# Fitting a nanobody to the beta subunit of DNA polymerase III

A surface that mixes charged and oily side chains poses an awkward problem: a binder must cover the nonpolar patches without stripping water from charges it cannot pair. The site here, on a Chromatiaceae protein annotated as DNA polymerase III subunit beta, was such a surface, with aspartates scattered among aromatic, aliphatic and basic residues.

Target sequence, possibly a single domain: MGAAMTPDSLTLDAARRFLDTVASLYPFRQAWLFGSRARGDARPDSDLDIALLLKGPRGAFIPAKLALDDLAYDVLLETGIHIQPLPLWQDDWDLPETFPNPALIAAIRREGVPL

Starting nanobody (VHH): QVQLQESGGGLVQAGGSLRLSCAASGSISDSYILGWYRQAPGKQRELVAVIKGERPGYADSVKGRFTISRDNAKNTVYLQMDSLRPEDTAVYYCNAIDTGFISKHYWGQGTQVTVSS

Predicted complex (target, then binder):
Amino acid sequence: MGAAMTPDSLTLDAARRFLDTVASLYPFRQAWLFGSRARGDARPDSDLDIALLLKGPRGAFIPAKLALDDLAYDVLLETGIHIQPLPLWQDDWDLPETFPNPALIAAIRREGVPL
Amino acid sequence: QVQLQESGGGLVQAGGSLRLSCAASGSISDSYILGWYRQAPGKQRELVAVIKGERPGYADSVKGRFTISRDNAKNTVYLQMDSLRPEDTAVYYCNAIDTGFISKHYWGQGTQVTVSS
Repeated sequence: MGAAMTPDSLTLDAARRFLDTVASLYPFRQAWLFGSRARGDARPDSDLDIALLLKGPRGAFIPAKLALDDLAYDVLLETGIHIQPLPLWQDDWDLPETFPNPALIAAIRREGVPL
Repeated sequence: QVQLQESGGGLVQAGGSLRLSCAASGSISDSYILGWYRQAPGKQRELVAVIKGERPGYADSVKGRFTISRDNAKNTVYLQMDSLRPEDTAVYYCNAIDTGFISKHYWGQGTQVTVSS
């Protein structure tokens, strides 16, 4: 058992819908699934945690988070799956000590599943 | 921190109506996703209805019969349930999702809805 890296097809469809929409507004270098679904211990109603390494110079976190949350809400309405997006920029990834929650960056590096 | 308290559950005949209320303590902004989930015996908890700002959404099984609404002045979320069926029997839970920096889920303790034939 232990299919930690094999999200079901409905979950993958929701992630794909989200990432396609995001790419047109917030171009990203890489996306990762993280959290319980990456570890393989998610329940059917668990959030789908997606980290996004956005291209370009560091932007303002709050406006980016709010915009991504609105796109995630559209996916929730379509699929019933709640996506929890986390915007990151290269400096957050390279210098996690400057990020409000450095342990979260470490978890993504350790357990994140590339999408 | 948000605390949620459901009320309005009970026993009702098929075809009847109930209105569930969820009173929130604490500040809830328009960015929160508010919703109702339900869990029938032996089943997993399932989404019933959600609302963010003025944008509601519904599970297919309840569309046209249930209406979610929000009263900001009373800090309360409602679920109007019409044309109830025995299949709607479940414990109904209020949920709020704070979608800030790290999402937090808040759950009520649930209210029983029983629809008799």

All structures and binding effects described here were computed, and none has been tested by experiment. Residues are numbered sequentially along each chain, without an antibody numbering scheme. Each candidate was made from and compared with the parent, meaning the best design up to that point.

## K52H

In the binder's CDR2, K52 formed a salt bridge with target D70, and both packed against target Y73 and made a backbone hydrogen bond with it. With histidine in its place, predicted binding was sharply reduced. H52 kept only the packing, while binder L47 gained contact with target L76. Histidine is shorter and mostly uncharged, so it probably could not replace lysine's reach and charge.

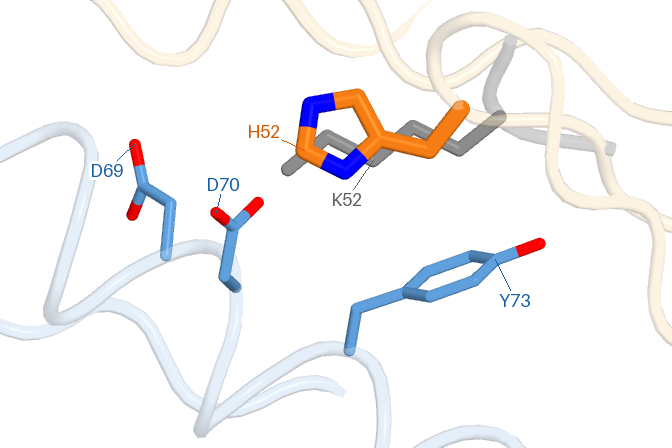
K52H beside target D69, D70 and Y73, with the old side chain gray, the new one orange and target residues blue. Here and below, any dashes link polar atoms that lie close in one sampled model; the text counts only contacts that most of the models share.

## P56V

Binder P56, also in CDR2, only grazed target Y73 and L77. The valine candidate ranked lower. V56 was equally peripheral, but elsewhere binder V50 lost target L76 and binder T99 lost its hydrogen bond to target D69, although binder F101 gained target L86. Proline restricts the backbone and may have helped shape the loop.

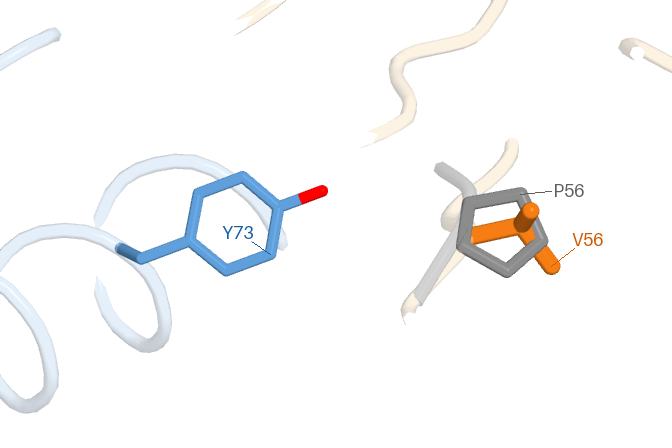
P56V near target Y73.

## I33L, G100W and S103Q

Binder I33 in CDR1 rested on target Y73 and L76. In CDR3, G100 brushed target K65 and Q84, and S103 hydrogen-bonded to Q84. Changing all three put the candidate far behind in the prediction.

L33 added target H82 and W100 reached target I62 and L66, but Q103 merely packed on Q84. Binder K52 lost its backbone hydrogen bond, and binder F101 left target F99 and N101. The added bulk may have displaced existing contacts, though no single substitution could be blamed.

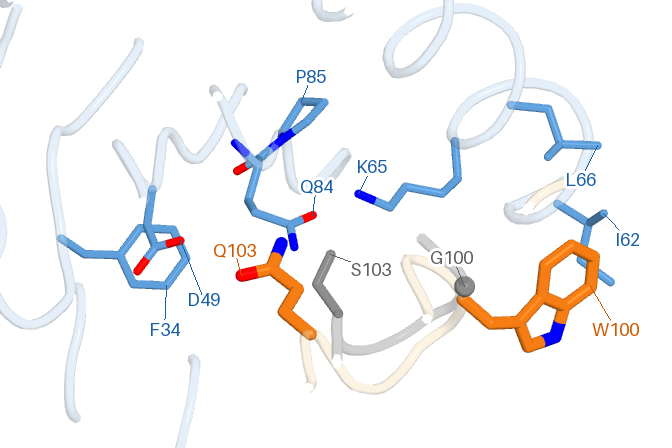
S103Q and G100W among target residues including I62, K65, L66 and Q84.

## S103R

Binder S103, which packed against and hydrogen-bonded to target Q84, became arginine. This candidate was predicted to bind worse. R103 still lay against Q84 but bonded instead to the backbone of target I83. It found no salt bridge, so its bulk and charge may have gone uncompensated.

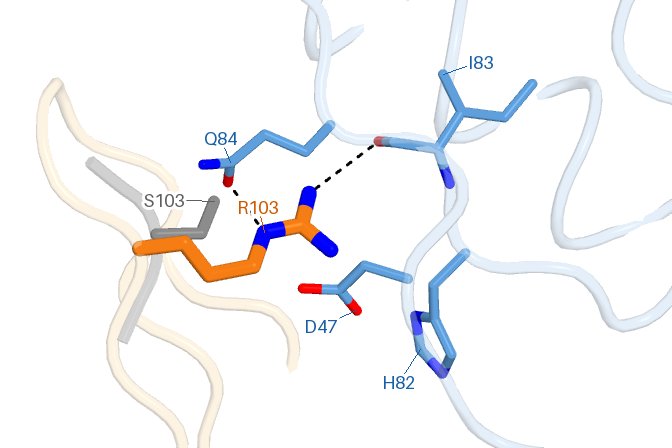
S103R with target D47, H82, I83 and Q84.

## K52I, F101L and S103T

These substitutions replaced the binder's lysine at target D70 and Y73, its phenylalanine against target F61, F99 and N101, and its serine at target Q84. The candidate ranked much lower, and no reliable complex emerged from the modeling. Losing the lysine's charge was a plausible contributor, given K52H, but the effects could not be separated.

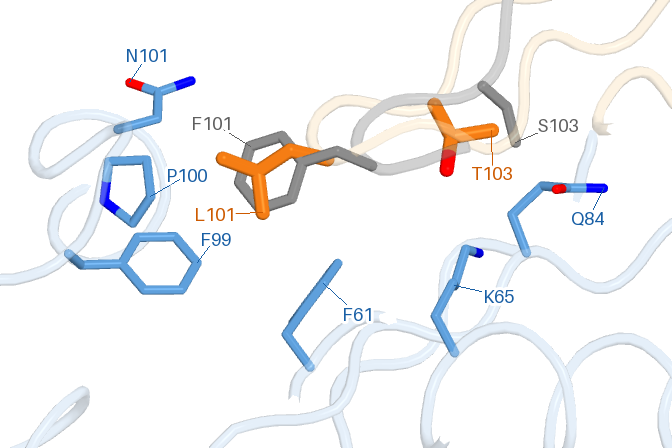
F101L and S103T with target residues including F61, Q84, F99 and N101.

## H105F

Binder H105 in CDR3 lay against target D47 and hydrogen-bonded to it. Phenylalanine reduced predicted binding. F105 preserved the packing, but its ring could offer no hydrogen bond, which probably left the carboxylate covered without a polar partner.

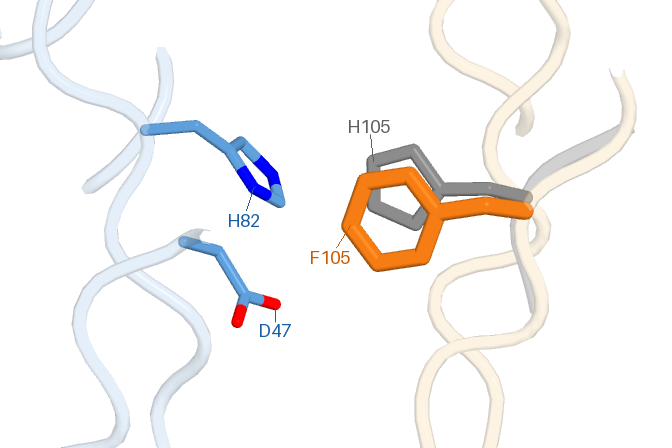
H105F beside target D47 and H82.

## V50H, P56G and I102P

Binder V50 packed on target Y73 and L76, while P56 skimmed target Y73 and L77, and I102 skimmed target N101. The combination came out behind in the prediction.

H50 gained a hydrogen bond to Y73 and contact with L77, G56 stayed marginal, and P102 had no persistent partner. Binder I33 gained target H82, binder F101 exchanged target N101 for L86, and binder H105 lost its packing on target D47. Removing one proline and adding another may have disturbed both loops.

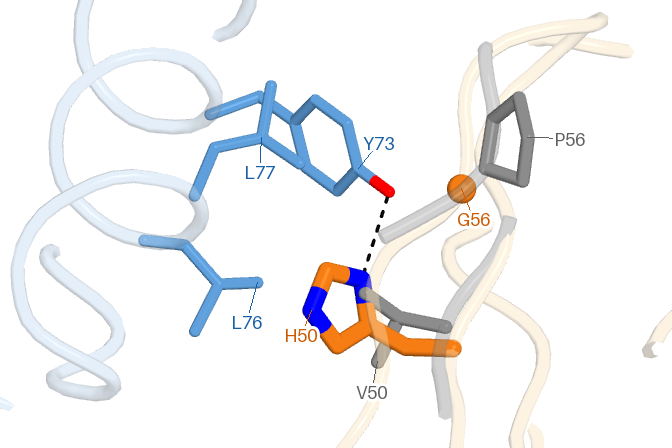
V50H and P56G near target Y73, L76 and L77.

## P56W

Binder P56, at the fringe of target Y73 and L77, was replaced with tryptophan. Predicted binding fell steeply. Despite its size, W56 hardly engaged either residue. Binder L47 gained target G80, but as with valine, the V50 contact with target L76 and the T99 bond to target D69 disappeared. This again suggested a structural role for proline.

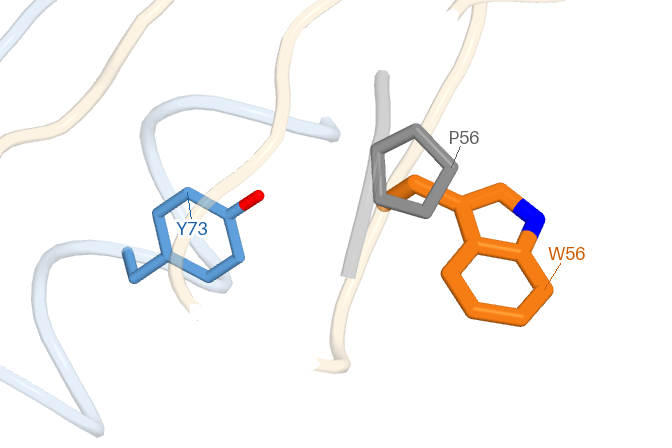
P56W near target Y73.

## T99G

Binder T99 in CDR3 hydrogen-bonded to target D69, and glycine removed that side chain. Predicted binding improved, making this candidate the parent. G99 only brushed target L66 and D69, while binder S103 gained a hydrogen bond to target K65. A more flexible backbone may have let the loop settle better. The D69 bond was evidently dispensable, so its loss alone was unlikely to explain the P56 results.

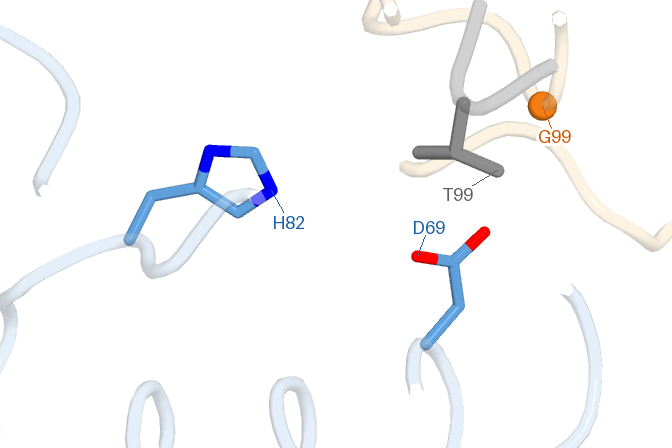
T99G with target D69 and H82.

## R55Y, F101Q and H105P

Binder R55 formed a salt bridge with target D74, along with packing and a backbone hydrogen bond at target Y73. Binder F101 lay on target F61, F99 and P100, and H105 bonded to target D47. With all three replaced, the candidate was predicted to bind far worse and could not be placed with confidence. Giving up a charge pair, aromatic packing and a hydrogen bond together was probably too costly.

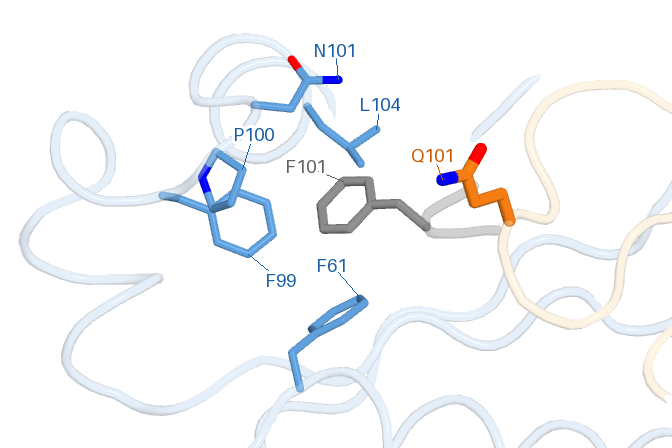
F101Q, overlaid on the parent's pose, with target residues including F61, F99 and P100.

## S103D

Binder S103 now hydrogen-bonded to target K65 and made a backbone hydrogen bond with target Q84. Aspartate left predicted binding essentially unchanged, and the parent was retained.

D103 kept the backbone bond, formed a salt bridge with K65 and hydrogen-bonded to target H82, while binder G100 gained a backbone bond to K65. However, the new carboxylate sat near target D47 and D69, where repulsion may have canceled the gains.

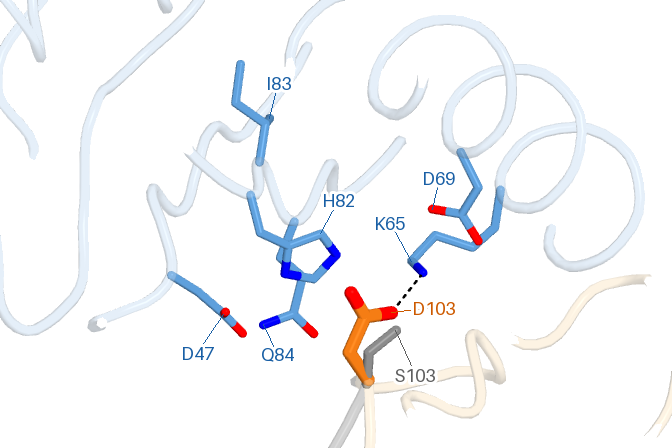
S103D among target residues including D47, K65, D69 and H82.

## I97T, G99Y and S103R

In CDR3, binder I97 packed on target H82, G99 grazed target L66 and D69, and S103 bonded to target K65 and Q84. The triple substitution ranked far lower.

T97 drew away from H82, but Y99 contacted target K65, D69, H82 and Q84, R103 formed a salt bridge with target D49, and binder Y37 bonded to H82. These contacts did not explain the decline, although earlier single substitutions had favored glycine at 99 and disfavored arginine at 103.

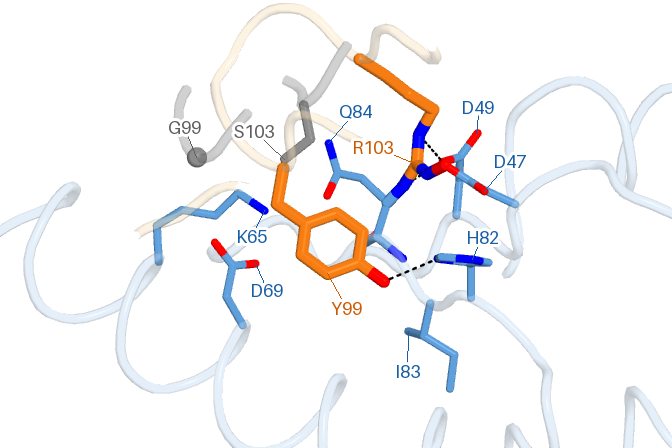
S103R and G99Y with target residues including D49, K65, D69, H82 and Q84.

## G53R

Binder G53 in CDR2 had no lasting contact with the target. With arginine there, the candidate came out ahead in the prediction and became the parent. R53 formed a salt bridge with target D70, already the partner of binder K52, and binder G100 gained a backbone hydrogen bond to target K65. The likely benefit was extra positive charge at an acidic patch, added without sacrificing an existing contact.

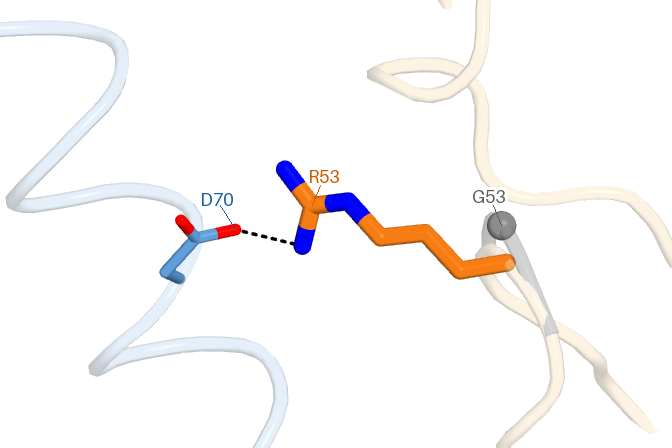
G53R beside target D70.

## K52A, G100S and F101L

Binder K52 engaged target D70 and Y73, the G100 backbone bonded to target K65, and F101 rested on target F61, F99 and P100. Replacing them greatly reduced predicted binding and left no dependable pose. R53 did not rescue the combination. Loss of K52 was again a suspect, but so were the CDR3 changes.

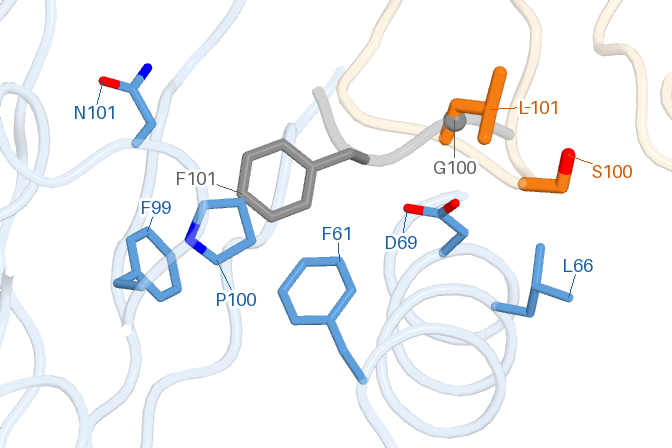
F101L and G100S, overlaid on the parent's pose, with target residues including F61, L66 and F99.

## I97T, I102E and S103D

Binder I97 packed on target H82, I102 on target L104, and S103 bonded to target K65 and Q84. This candidate was predicted to bind better, and all three substitutions passed into the new parent.

CDR3 adopted a different arrangement. E102 formed a salt bridge with target R39 and a backbone hydrogen bond with target D49. D103 bonded to target S36, S46 and the D47 backbone. Binder F101 left target F61 and F99 for F34, D49, Q84, P85 and L86. T97 only brushed target H82, which binder I33 and Y37 now contacted, and the backbone bond to target K65 shifted from binder G100 to G99.

The new polar partners probably outweighed repulsion from target D47 and D49. S103D alone had been neutral, so the gain appeared to need one or both companion substitutions.

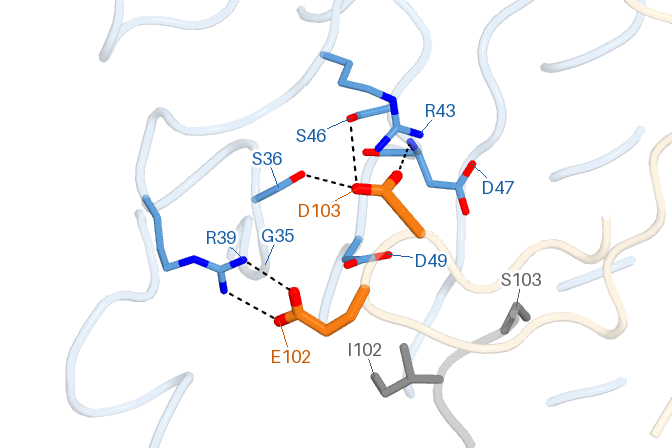
S103D and I102E with target residues including S36, R39, S46, D47 and D49, with the earlier binder overlaid on the new pose.

## R53G, G57R and F101Y

Binder R53 paired with target D70, G57 skimmed target Y73 and L77, and F101 occupied the patch around target F34 and L86. The substituted design ranked lower.

R57 bonded to the backbones of target L76 and L77. Y101 kept the ring's packing and added target L104, plus hydrogen bonds to target K65 and the P85 backbone. But G53 lost the salt bridge, binder L47 left target G80, and binder V50 left target Y73. Undoing the helpful G53R probably contributed, leaving the other substitutions' merits unresolved.

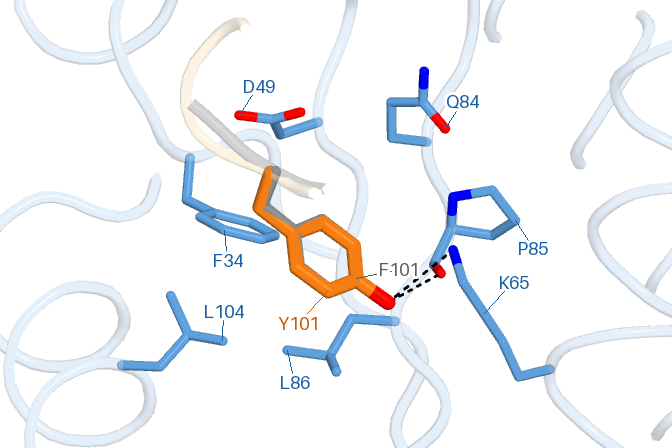
F101Y among target residues including F34, K65, P85 and L86.

## K52V, E102D and D103K

Binder K52 held target D70 and Y73, E102 paired with target R39, and D103 bonded to target S36, S46 and D47. The candidate finished far behind in the prediction, with no trustworthy pose. Removing the lysine, shortening one acid and reversing the other's charge may have weakened both ends of the interface at once.

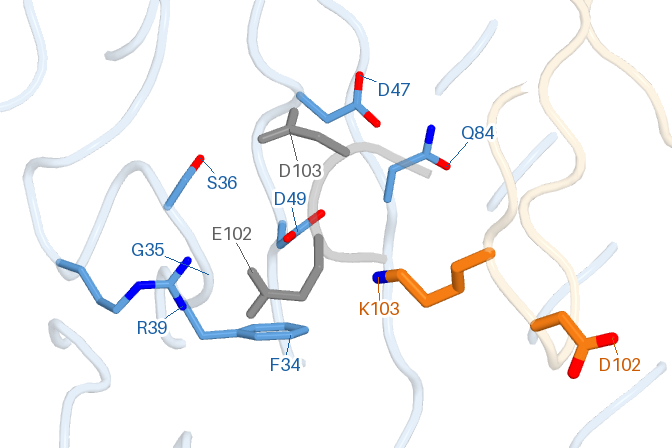
D103K and E102D, overlaid on the parent's pose, with target residues including S36, R39, D47 and D49.

## The resulting nanobody

The best design carried G53R, I97T, T99G, I102E and S103D. It was predicted to bind far better than the starting nanobody, and its interface was modeled with confidence.

Final sequence: QVQLQESGGGLVQAGGSLRLSCAASGSISDSYILGWYRQAPGKQRELVAVIKRERPGYADSVKGRFTISRDNAKNTVYLQMDSLRPEDTAVYYCNATDGGFEDKHYWGQGTQVTVSS

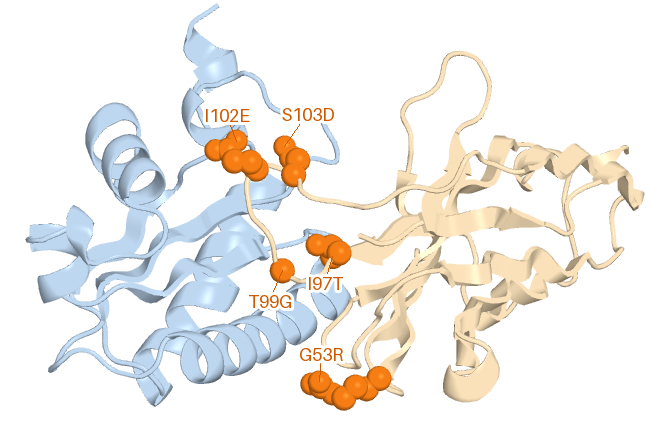
The final complex, with the target pale blue, the binder pale orange and side chains that differ from the start as orange spheres.

## What the predictions favor

Along the target helix bearing D70, Y73 and D74, the predictions favored long, positive side chains: binder K52 and R53 at D70, and R55 at D74. Every candidate lacking K52 ranked far lower, though only K52H tested that position alone. Binder I33 and V50 supplied nonpolar packing on target Y73 and L76, and proline was preferred at binder position 56 despite its minimal contact.

In CDR3, the predictions favored glycine at 99 and a hydrogen-bonding histidine at 105, facing target D47. Acids at 102 and 103, introduced together with T97, suited the target's R39, S36 and S46. An aromatic ring at 101 covered the patch around target F34 and L86, although that position was never varied alone.

The changes to avoid, on these predictions, were removing CDR2's positive charges, replacing P56, putting a long basic side chain at 103 and setting a purely nonpolar ring against target D47. Extra contacts from larger side chains often accompanied worse predicted binding, so each needed weighing against what the rest of the interface lost.